# Shaping a helical minibinder against a thioredoxin family protein

The target was a thioredoxin family protein from Bacteroidota.

Target sequence: MVPGKQDLYAQKTESQNSFQVYKVYADAGYELKYAKERALKAHKNIIIFVGGNWCVWCKRLDAFLNNDPQITAALGEYEVMHINYSKENKNEKILAELNNPQQFGFPVIVLLDDKGNYMATQNTGDLESGKSYSKEKVMDFLHKWSFKNINNQ

Starting binder sequence: EEEEEEEEIQELIDAMMALDEAQFKIVQAYGEDGGPEVREILDAMDEIRRAMKKLMREMLEKQ

Computed backbone of the complex, before any changes:
């Protein structure tokens, strides 16, 4: 393997257009199985981001979540998972099992408890502020659904 | 009835995805801060997107 050559092309592409948080060809049902196992062991609720690499607001949300240490810390109380929705792979079976969150548009958030039971779907439009997101609303949302808060700890 | 409503919702999901992809292509070409005309276009697309999400929510609530 010659990583230098591939890394150069990847760097140029990533610096201009790349947002690849969503795994286009992954089987999200398979990934959720293991996310549930990790969540139960760690005593964490599961937060699922549904969207795609084609989605400006998904990119904006990801940037927002990674750009503030308080938000990042609050998100660390969750088992975090992404489910791809795209022309190549719509993950229809698992999304139907999660109450069809794609019906709210993208991005959309699904919350499961630590045992993998459905708790809620959060329309991220309610969390928007301008061309980004409201820190106050996102922090309140992350606190509300956290394992500690749900279980009165 | 229910089949027709599911097809209508899927068409709106597809339309929303198409709008989001168009917005993404504009951002790829010009950046989010690509000047006043680009910002005006992206702002208009954000408003259309919000209206479409509202329409989808209203359709789901009628069920």
């Amino acid at each position: 393997m010659v990583p230098g050559k591939q890394d150069l092309y990847a760097q140029k592409t990533e610096s201009q257009n790349s947002f690849q948080v969503y795994k286009v060809y992954a089987d999200a049902g398979y990934e959720l199985k293991y996310a549930k196992e990790r969540a139960l062991k760690a005593h964490k609720n599961i937060i699922i981001f549904v969207g795609g690499n084609w989605c400006v607001w998904c990119k904006r949300l990801d940037a927002f979540l990674n750009n503030d240490p308080q938000i990042t810390a609050a998100l660390g109380e969750y088992e975090v998972m992404h489910i791809n929705y795209s022309k190549e792979n719509k993950n229809e079976k698992i999304l139907a099992e999660l109450n069809n969150p794609q019906q709210f548009g993208f991005p959309v958030i699904v919350l499961l408890d630590d045992k993998g039971n459905y708790m809620a779907t959060q329309n991220t439009g309610d969390l928007e502020s301008g061309k980004s997101y409201s820190k106050e609303k996102v922090m309140d949302f992350l606190h509300k659904w956290s394992f500690k808060n749900i279980n009165n700890q | 009835e229910e089949e027709e409503e599911e097809e209508e919702i899927q068409e709106l999901i597809d339309a929303m995805m198409a709008l989001d992809e168009a917005q993404f292509k504009i951002v790829q070409a010009y950046g989010e801060d690509g000047g006043p005309e680009v910002r005006e276009i992206l702002d208009a697309m954000d408003e259309i997107r919000r209206a479409m999400k509202k329409l989808m929510r209203e359709m789901l609530e009628k069920q």

All structures and all effects of sequence changes described here were computed, not measured.

## Polar contacts and their neighbors

With E32D, the binder's engagement with the target was predicted to be impaired. In the binder's loop, E32 had formed a salt bridge with the target's R60. The shorter D32 kept that bridge, so the contacts did not explain the decline.

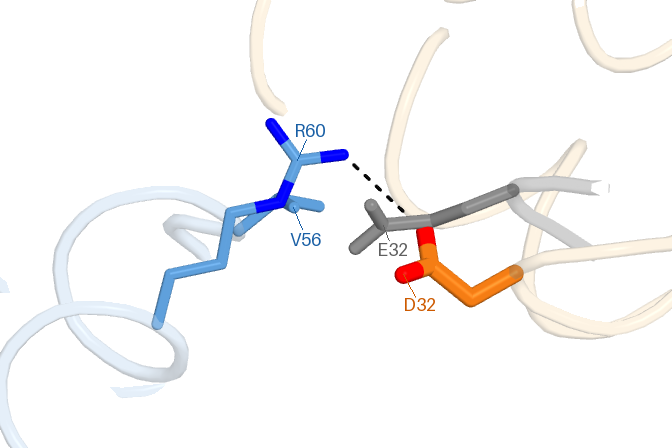
The E32D change beside target V56 and R60, with the old side chain gray, the new one orange and target residues blue. Only one of the repeated predictions is pictured each time, with dashes for its possible hydrogen bonds; the text follows the consensus of the predictions, so the two can differ.

The variant combining Q10W and I13N was predicted to bind far less strongly than the best design so far, still the starting sequence. On the first helix, position 10 traded a hydrogen bond to target Y85 for contact with N100, Q102 and Q103. I13 had nestled against target Y85, Q102, Q103 and F106, whereas N13 offered only a hydrogen bond to the Q102 backbone. Lost hydrophobic packing was a plausible cause, although the bulky tryptophan could also have contributed.

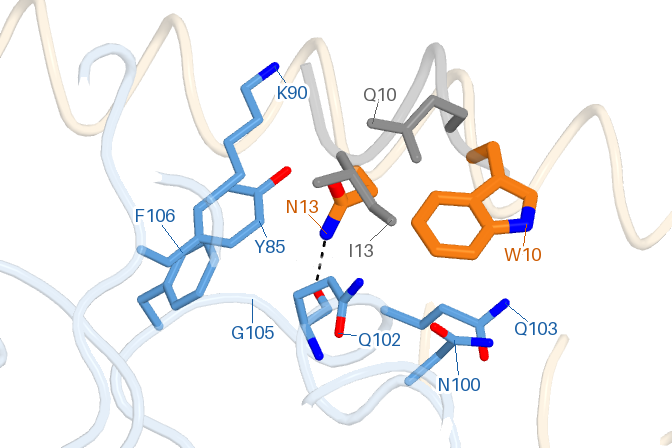
I13N and Q10W near target Y85, N100, Q102, Q103 and F106.

After L42Q, D46P, R49K and R50A, the binder's predicted hold was far looser, and it could not be placed reliably on the target. In the second helix, L42 had only grazed target K131, but D46 had formed salt bridges with R60 and K131. Both binder arginines had paired with target E128, and D46 and R49 had leaned on target W57. Proline may have distorted the helix, but the effects could not be separated.

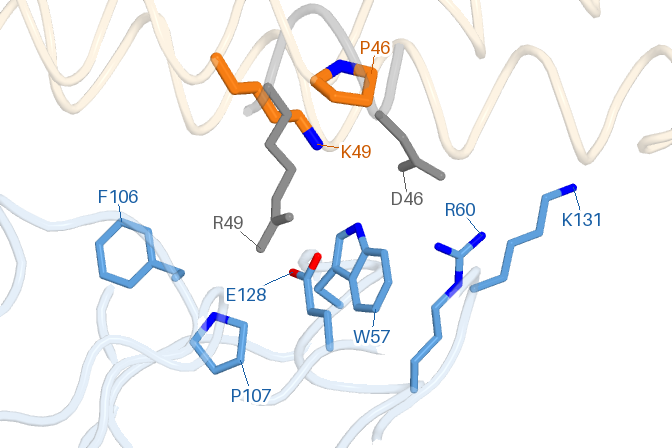
R49K and D46P near target W57, R60, F106, E128 and K131.

## The surface around target W54 and F106

With D20F and R49E, modelled engagement was severely impaired. On the first helix, F20 extended the aspartate's contact with target W54 to C55, W57 and F106. E49, however, gave up the arginine's contacts and placed a negative charge near target E128. Repulsion may have outweighed the added packing, or the ring itself may have fitted poorly.

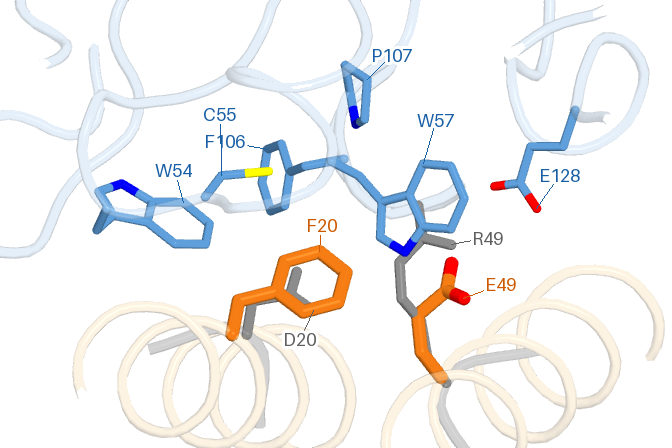
D20F and R49E among target W54, C55, W57, F106 and E128.

The variant carrying I13Y, M16Q, F24Y and M56L was expected to bind far less strongly than the best design so far, and no dependable bound arrangement emerged. The changes altered residues that had rested on target F106 and its neighbors (I13), W54 and V56 (F24), and Q103 (M56), along with one that skimmed G105 (M16). None could be blamed individually.

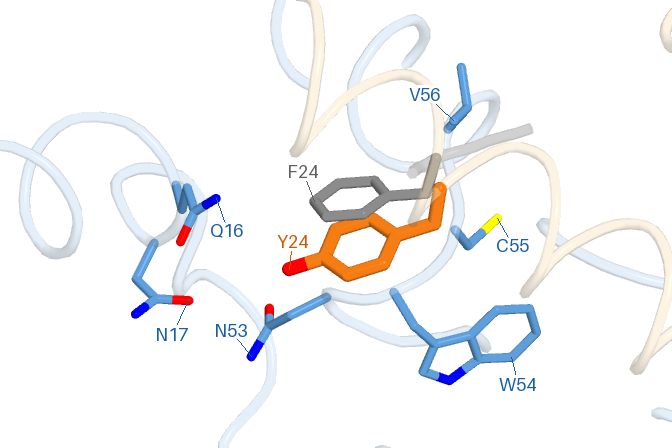
F24Y near target N53, W54, C55 and V56.

After Q10K and D20W, the computed hold was again far looser. K10 gave up the hydrogen bond to target Y85 and only brushed E92. W20 lay against target W54, G105 and F106, while the binder's R49 lost its hydrogen bond to the F106 backbone. Both aromatic replacements at position 20 had now fared badly, hinting at limited room, although neither was tested alone.

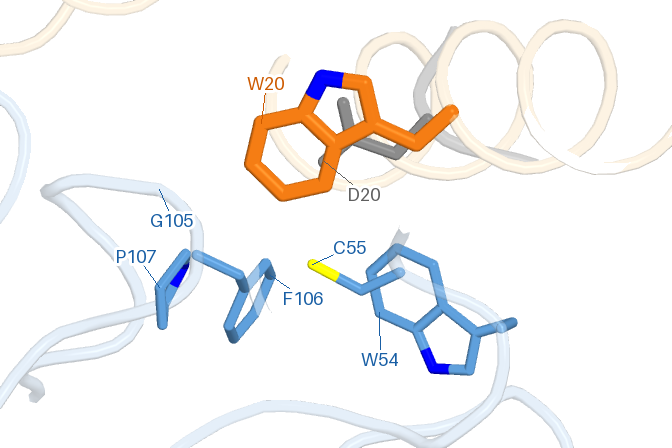
D20W beside target W54, G105 and F106.

With D20Q alone, predicted engagement was enhanced, and this variant became the best design so far. Where aspartate had simply touched target W54, glutamine reached along W54, C55, V56 and W57 and formed hydrogen bonds to the backbones of V56, W57 and F106. Its longer, neutral side chain can both donate and accept hydrogen bonds, which probably suited these exposed backbone groups. The binder's R49 again lost its bond to F106, so that bond appeared dispensable.

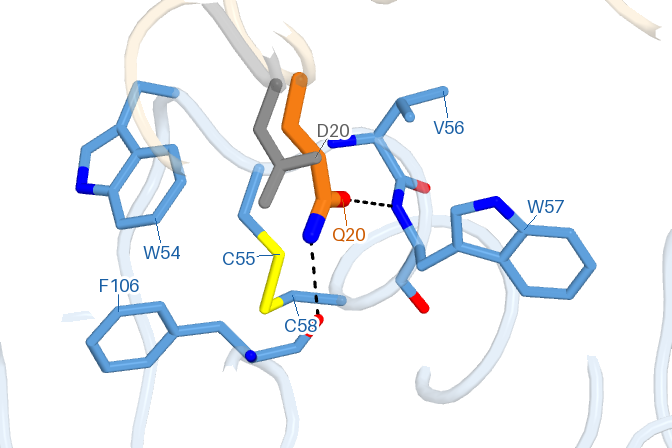
D20Q beside target W54, C55, V56, W57 and F106.

The F24V variant was predicted to bind less strongly than the best design so far. On the first helix, F24 had spread across target F19, W54, C55, V56 and K59, whereas valine scarcely reached W54 and V56. The binder's R49 and K53 gained hydrogen bonds to the target backbone, but these apparently could not replace the broad nonpolar contact of the ring.

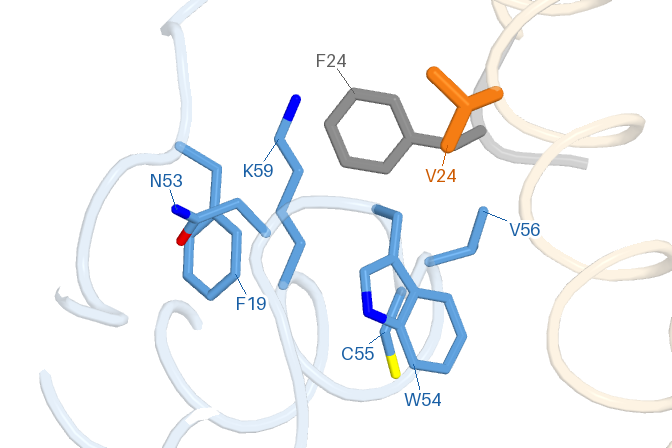
F24V near target F19, W54, C55, V56 and K59.

## The flanks near target F104, Y85 and V56

After L12F, V27I, M56L and L60K, the binder was expected to hold on about as tightly as the best design so far, and the changes were not kept. Position 12 had no lasting target contact with either side chain, while I27 sat more firmly on target V56. On the second helix, L56 shifted from target Q103 to F104, and K60 touched both. Meanwhile, binder I13, M16 and Q20 lost some packing, so gains and losses may have cancelled.

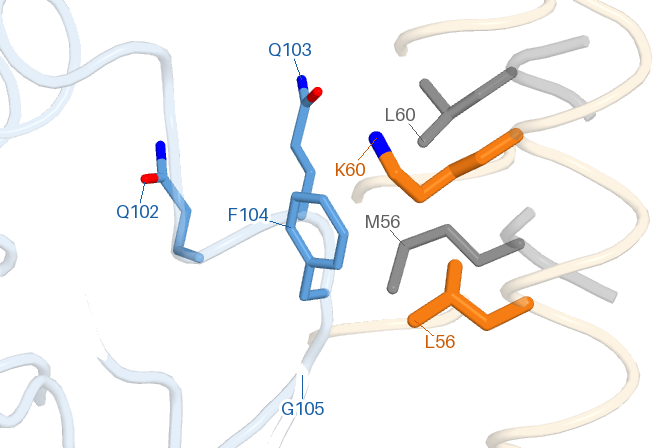
M56L and L60K beside target Q103 and F104.

With M17F and E21M, modelled engagement was enhanced, and both changes were carried forward alongside D20Q. On the first helix, F17 kept the methionine's contacts with target W54, Y85, S86 and F106 and added K87. M21 settled onto target W54, which the glutamate had only skimmed. Nonpolar side chains plausibly suited this aromatic patch, although the credit belonged to the pair. The gain came despite the loss of the hydrogen bond from binder Q10 to target Y85 and some packing by binder I13.

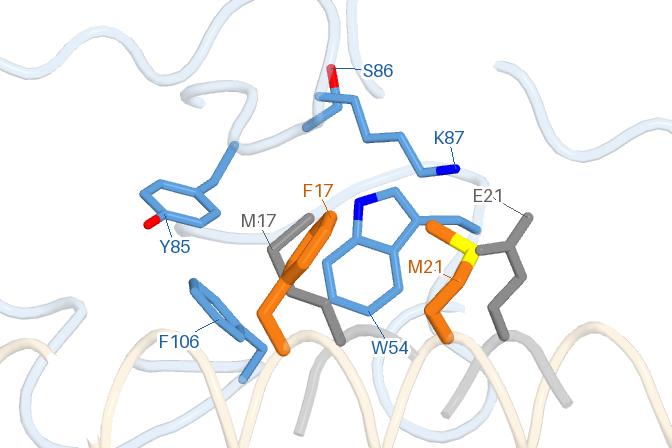
M17F and E21M against target W54, Y85, S86, K87 and F106.

The A29T variant was predicted to bind about as strongly as the best design so far and was not retained. Neither side chain at this first-helix position made sustained contact with the target, consistent with the unchanged outcome.

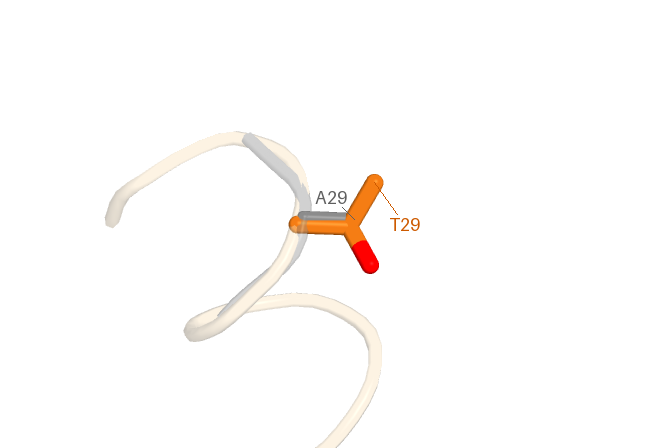
A29T, with no target residue close enough to be drawn.

After F17W and Q23K, the predicted hold was far looser, and the binder's position on the target became uncertain. F17 had fitted against the target patch around W54 and Y85, and Q23 had rested on target V56. The larger indole may have crowded that patch, or lysine may have been unwelcome near target K59 and R60, but neither idea could be checked without a reliable structure.

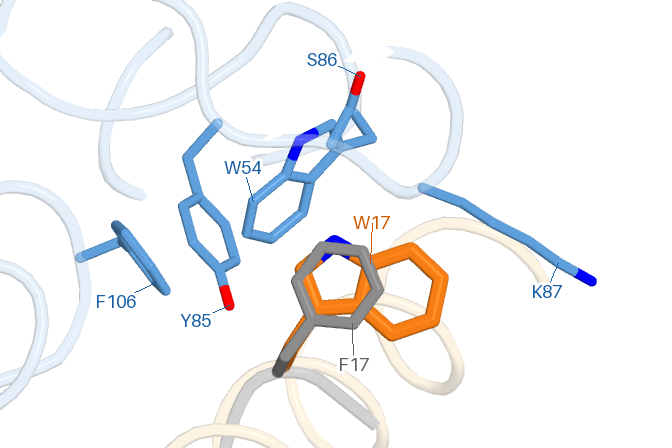
F17W near target W54, Y85, S86, K87 and F106.

## Contacts along both helices

With I9R, K25S, D46E and L60A, computed engagement was enhanced, and this variant became the best design so far. R9 had less contact with target Q103 than isoleucine had, and position 25 stayed clear of the target. E46 kept the packing and hydrogen bond with target W57 but lost the salt bridges to R60 and K131, while A60 still touched Q103 and F104. Elsewhere, binder M21, F24 and M56 gained packing on target K87, V56 and F104, respectively. The helices may have seated better, but the contacts pointed to no single cause.

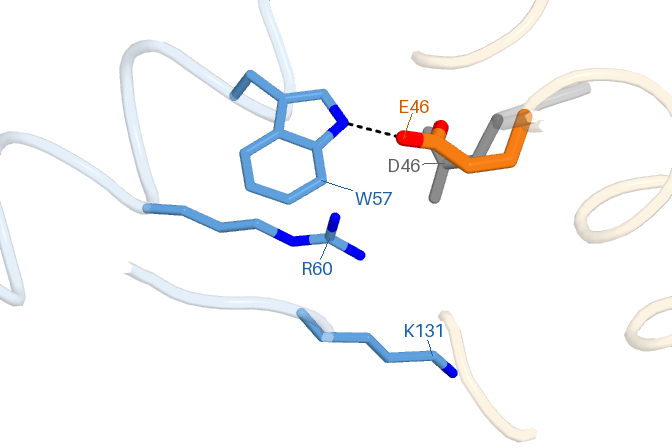
D46E near target W57, R60 and K131.

The variant with R9Q and F24V was expected to bind far less strongly than the best design so far. Q9 gained packing and a hydrogen bond with target Q103. V24, however, retained only W54 from the ring's contacts with target N53, W54, C55 and V56, and binder M21 and V27 also lost packing. Since F24V had already been unfavorable alone, removing the ring probably accounted for at least part of the drop.

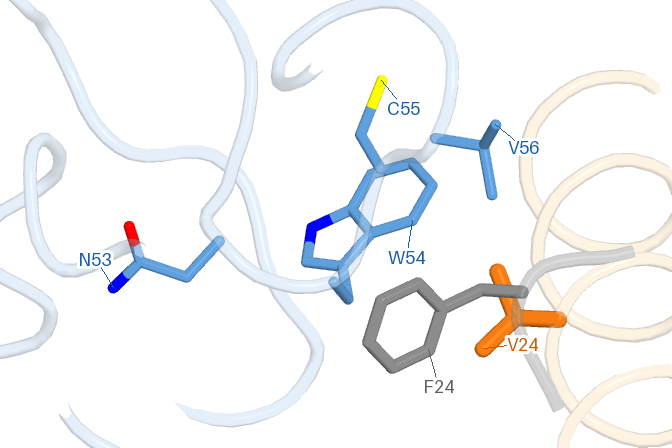
F24V beside target N53, W54, C55 and V56.

After Q20D, M21E, F24Y and K53R, the modelled hold was looser than that of the best design so far. D20 touched only target W54, losing the glutamine's packing and backbone hydrogen bond at F106. E21 traded packing on target W54 and K87 for a salt bridge with K87, and Y24 kept W54 and V56 but lost N53 and C55. On the second helix, R53 retained the hydrogen bond to target N123 and moved its backbone bond from F104 to F106. Undoing D20Q, which had helped alone, was a likely contributor.

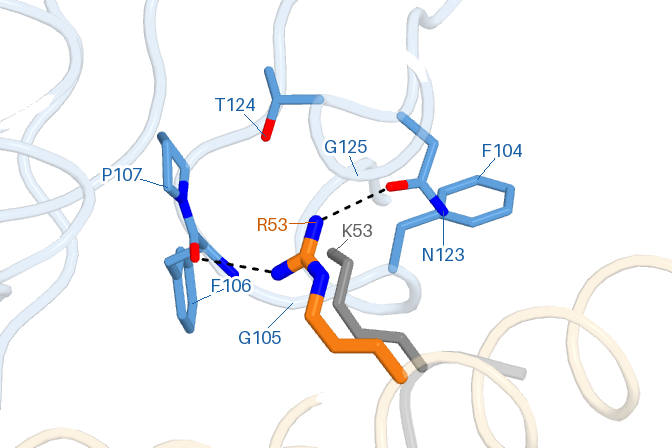
K53R near target F104, G105, F106 and N123.

With Q23E, engagement was predicted to be preserved, and the change was not adopted. On the first helix, Q23 had lightly touched target V56 and W57, while E23 rested on V56. This marginal site seemed to accept either an amide or an acid.

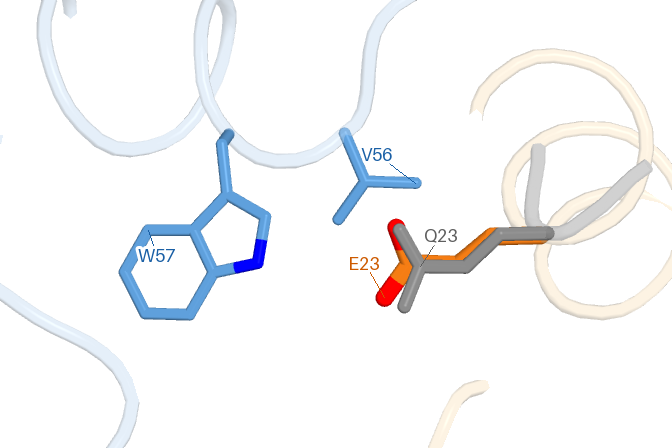
Q23E beside target V56 and W57.

## What the target asks of a binder

The best design overall carried I9R, M17F, D20Q, E21M, K25S, D46E and L60A. Its interface was modelled with confidence, and it was predicted to bind far better than the starting design.

Final binder sequence: EEEEEEEERQELIDAMFALQMAQFSIVQAYGEDGGPEVREILDAMEEIRRAMKKLMREMAEKQ

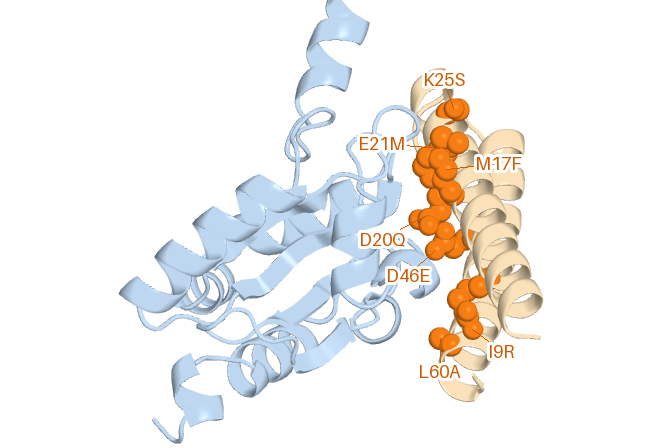
The final complex, with the target pale blue, the binder pale orange and side chains that differ from the start as orange spheres.

The predictions favored a first helix that covered target W54 and its neighbors with nonpolar side chains: phenylalanine at binder positions 17 and 24 and methionine at 21, flanked by I13 and V27. Among these they favored glutamine at 20, able to hydrogen bond to the target's F106 backbone. The clearest evidence concerned Q20 and F24, whose positions were each changed alone. In the loop, glutamate at 32 was preferred to aspartate opposite target R60.

On the second helix, the favored design set E46 and R49 against target W57, paired R49 and R57 with target E128 and D126, and used K53 to hydrogen bond to target N123 and the F104 backbone. Binder M56 and A60 covered target Q103 and F104.

The predictions argued against valine at binder position 24 and aspartate at 20. Less certainly, because these came with other changes, they disfavored aromatic rings at 20, tryptophan at 17, asparagine or tyrosine at 13, tyrosine at 24, proline at 46 and an acid at 49. Overall, they favored close nonpolar fit and well-placed backbone hydrogen bonds over simply adding bulk or salt bridges.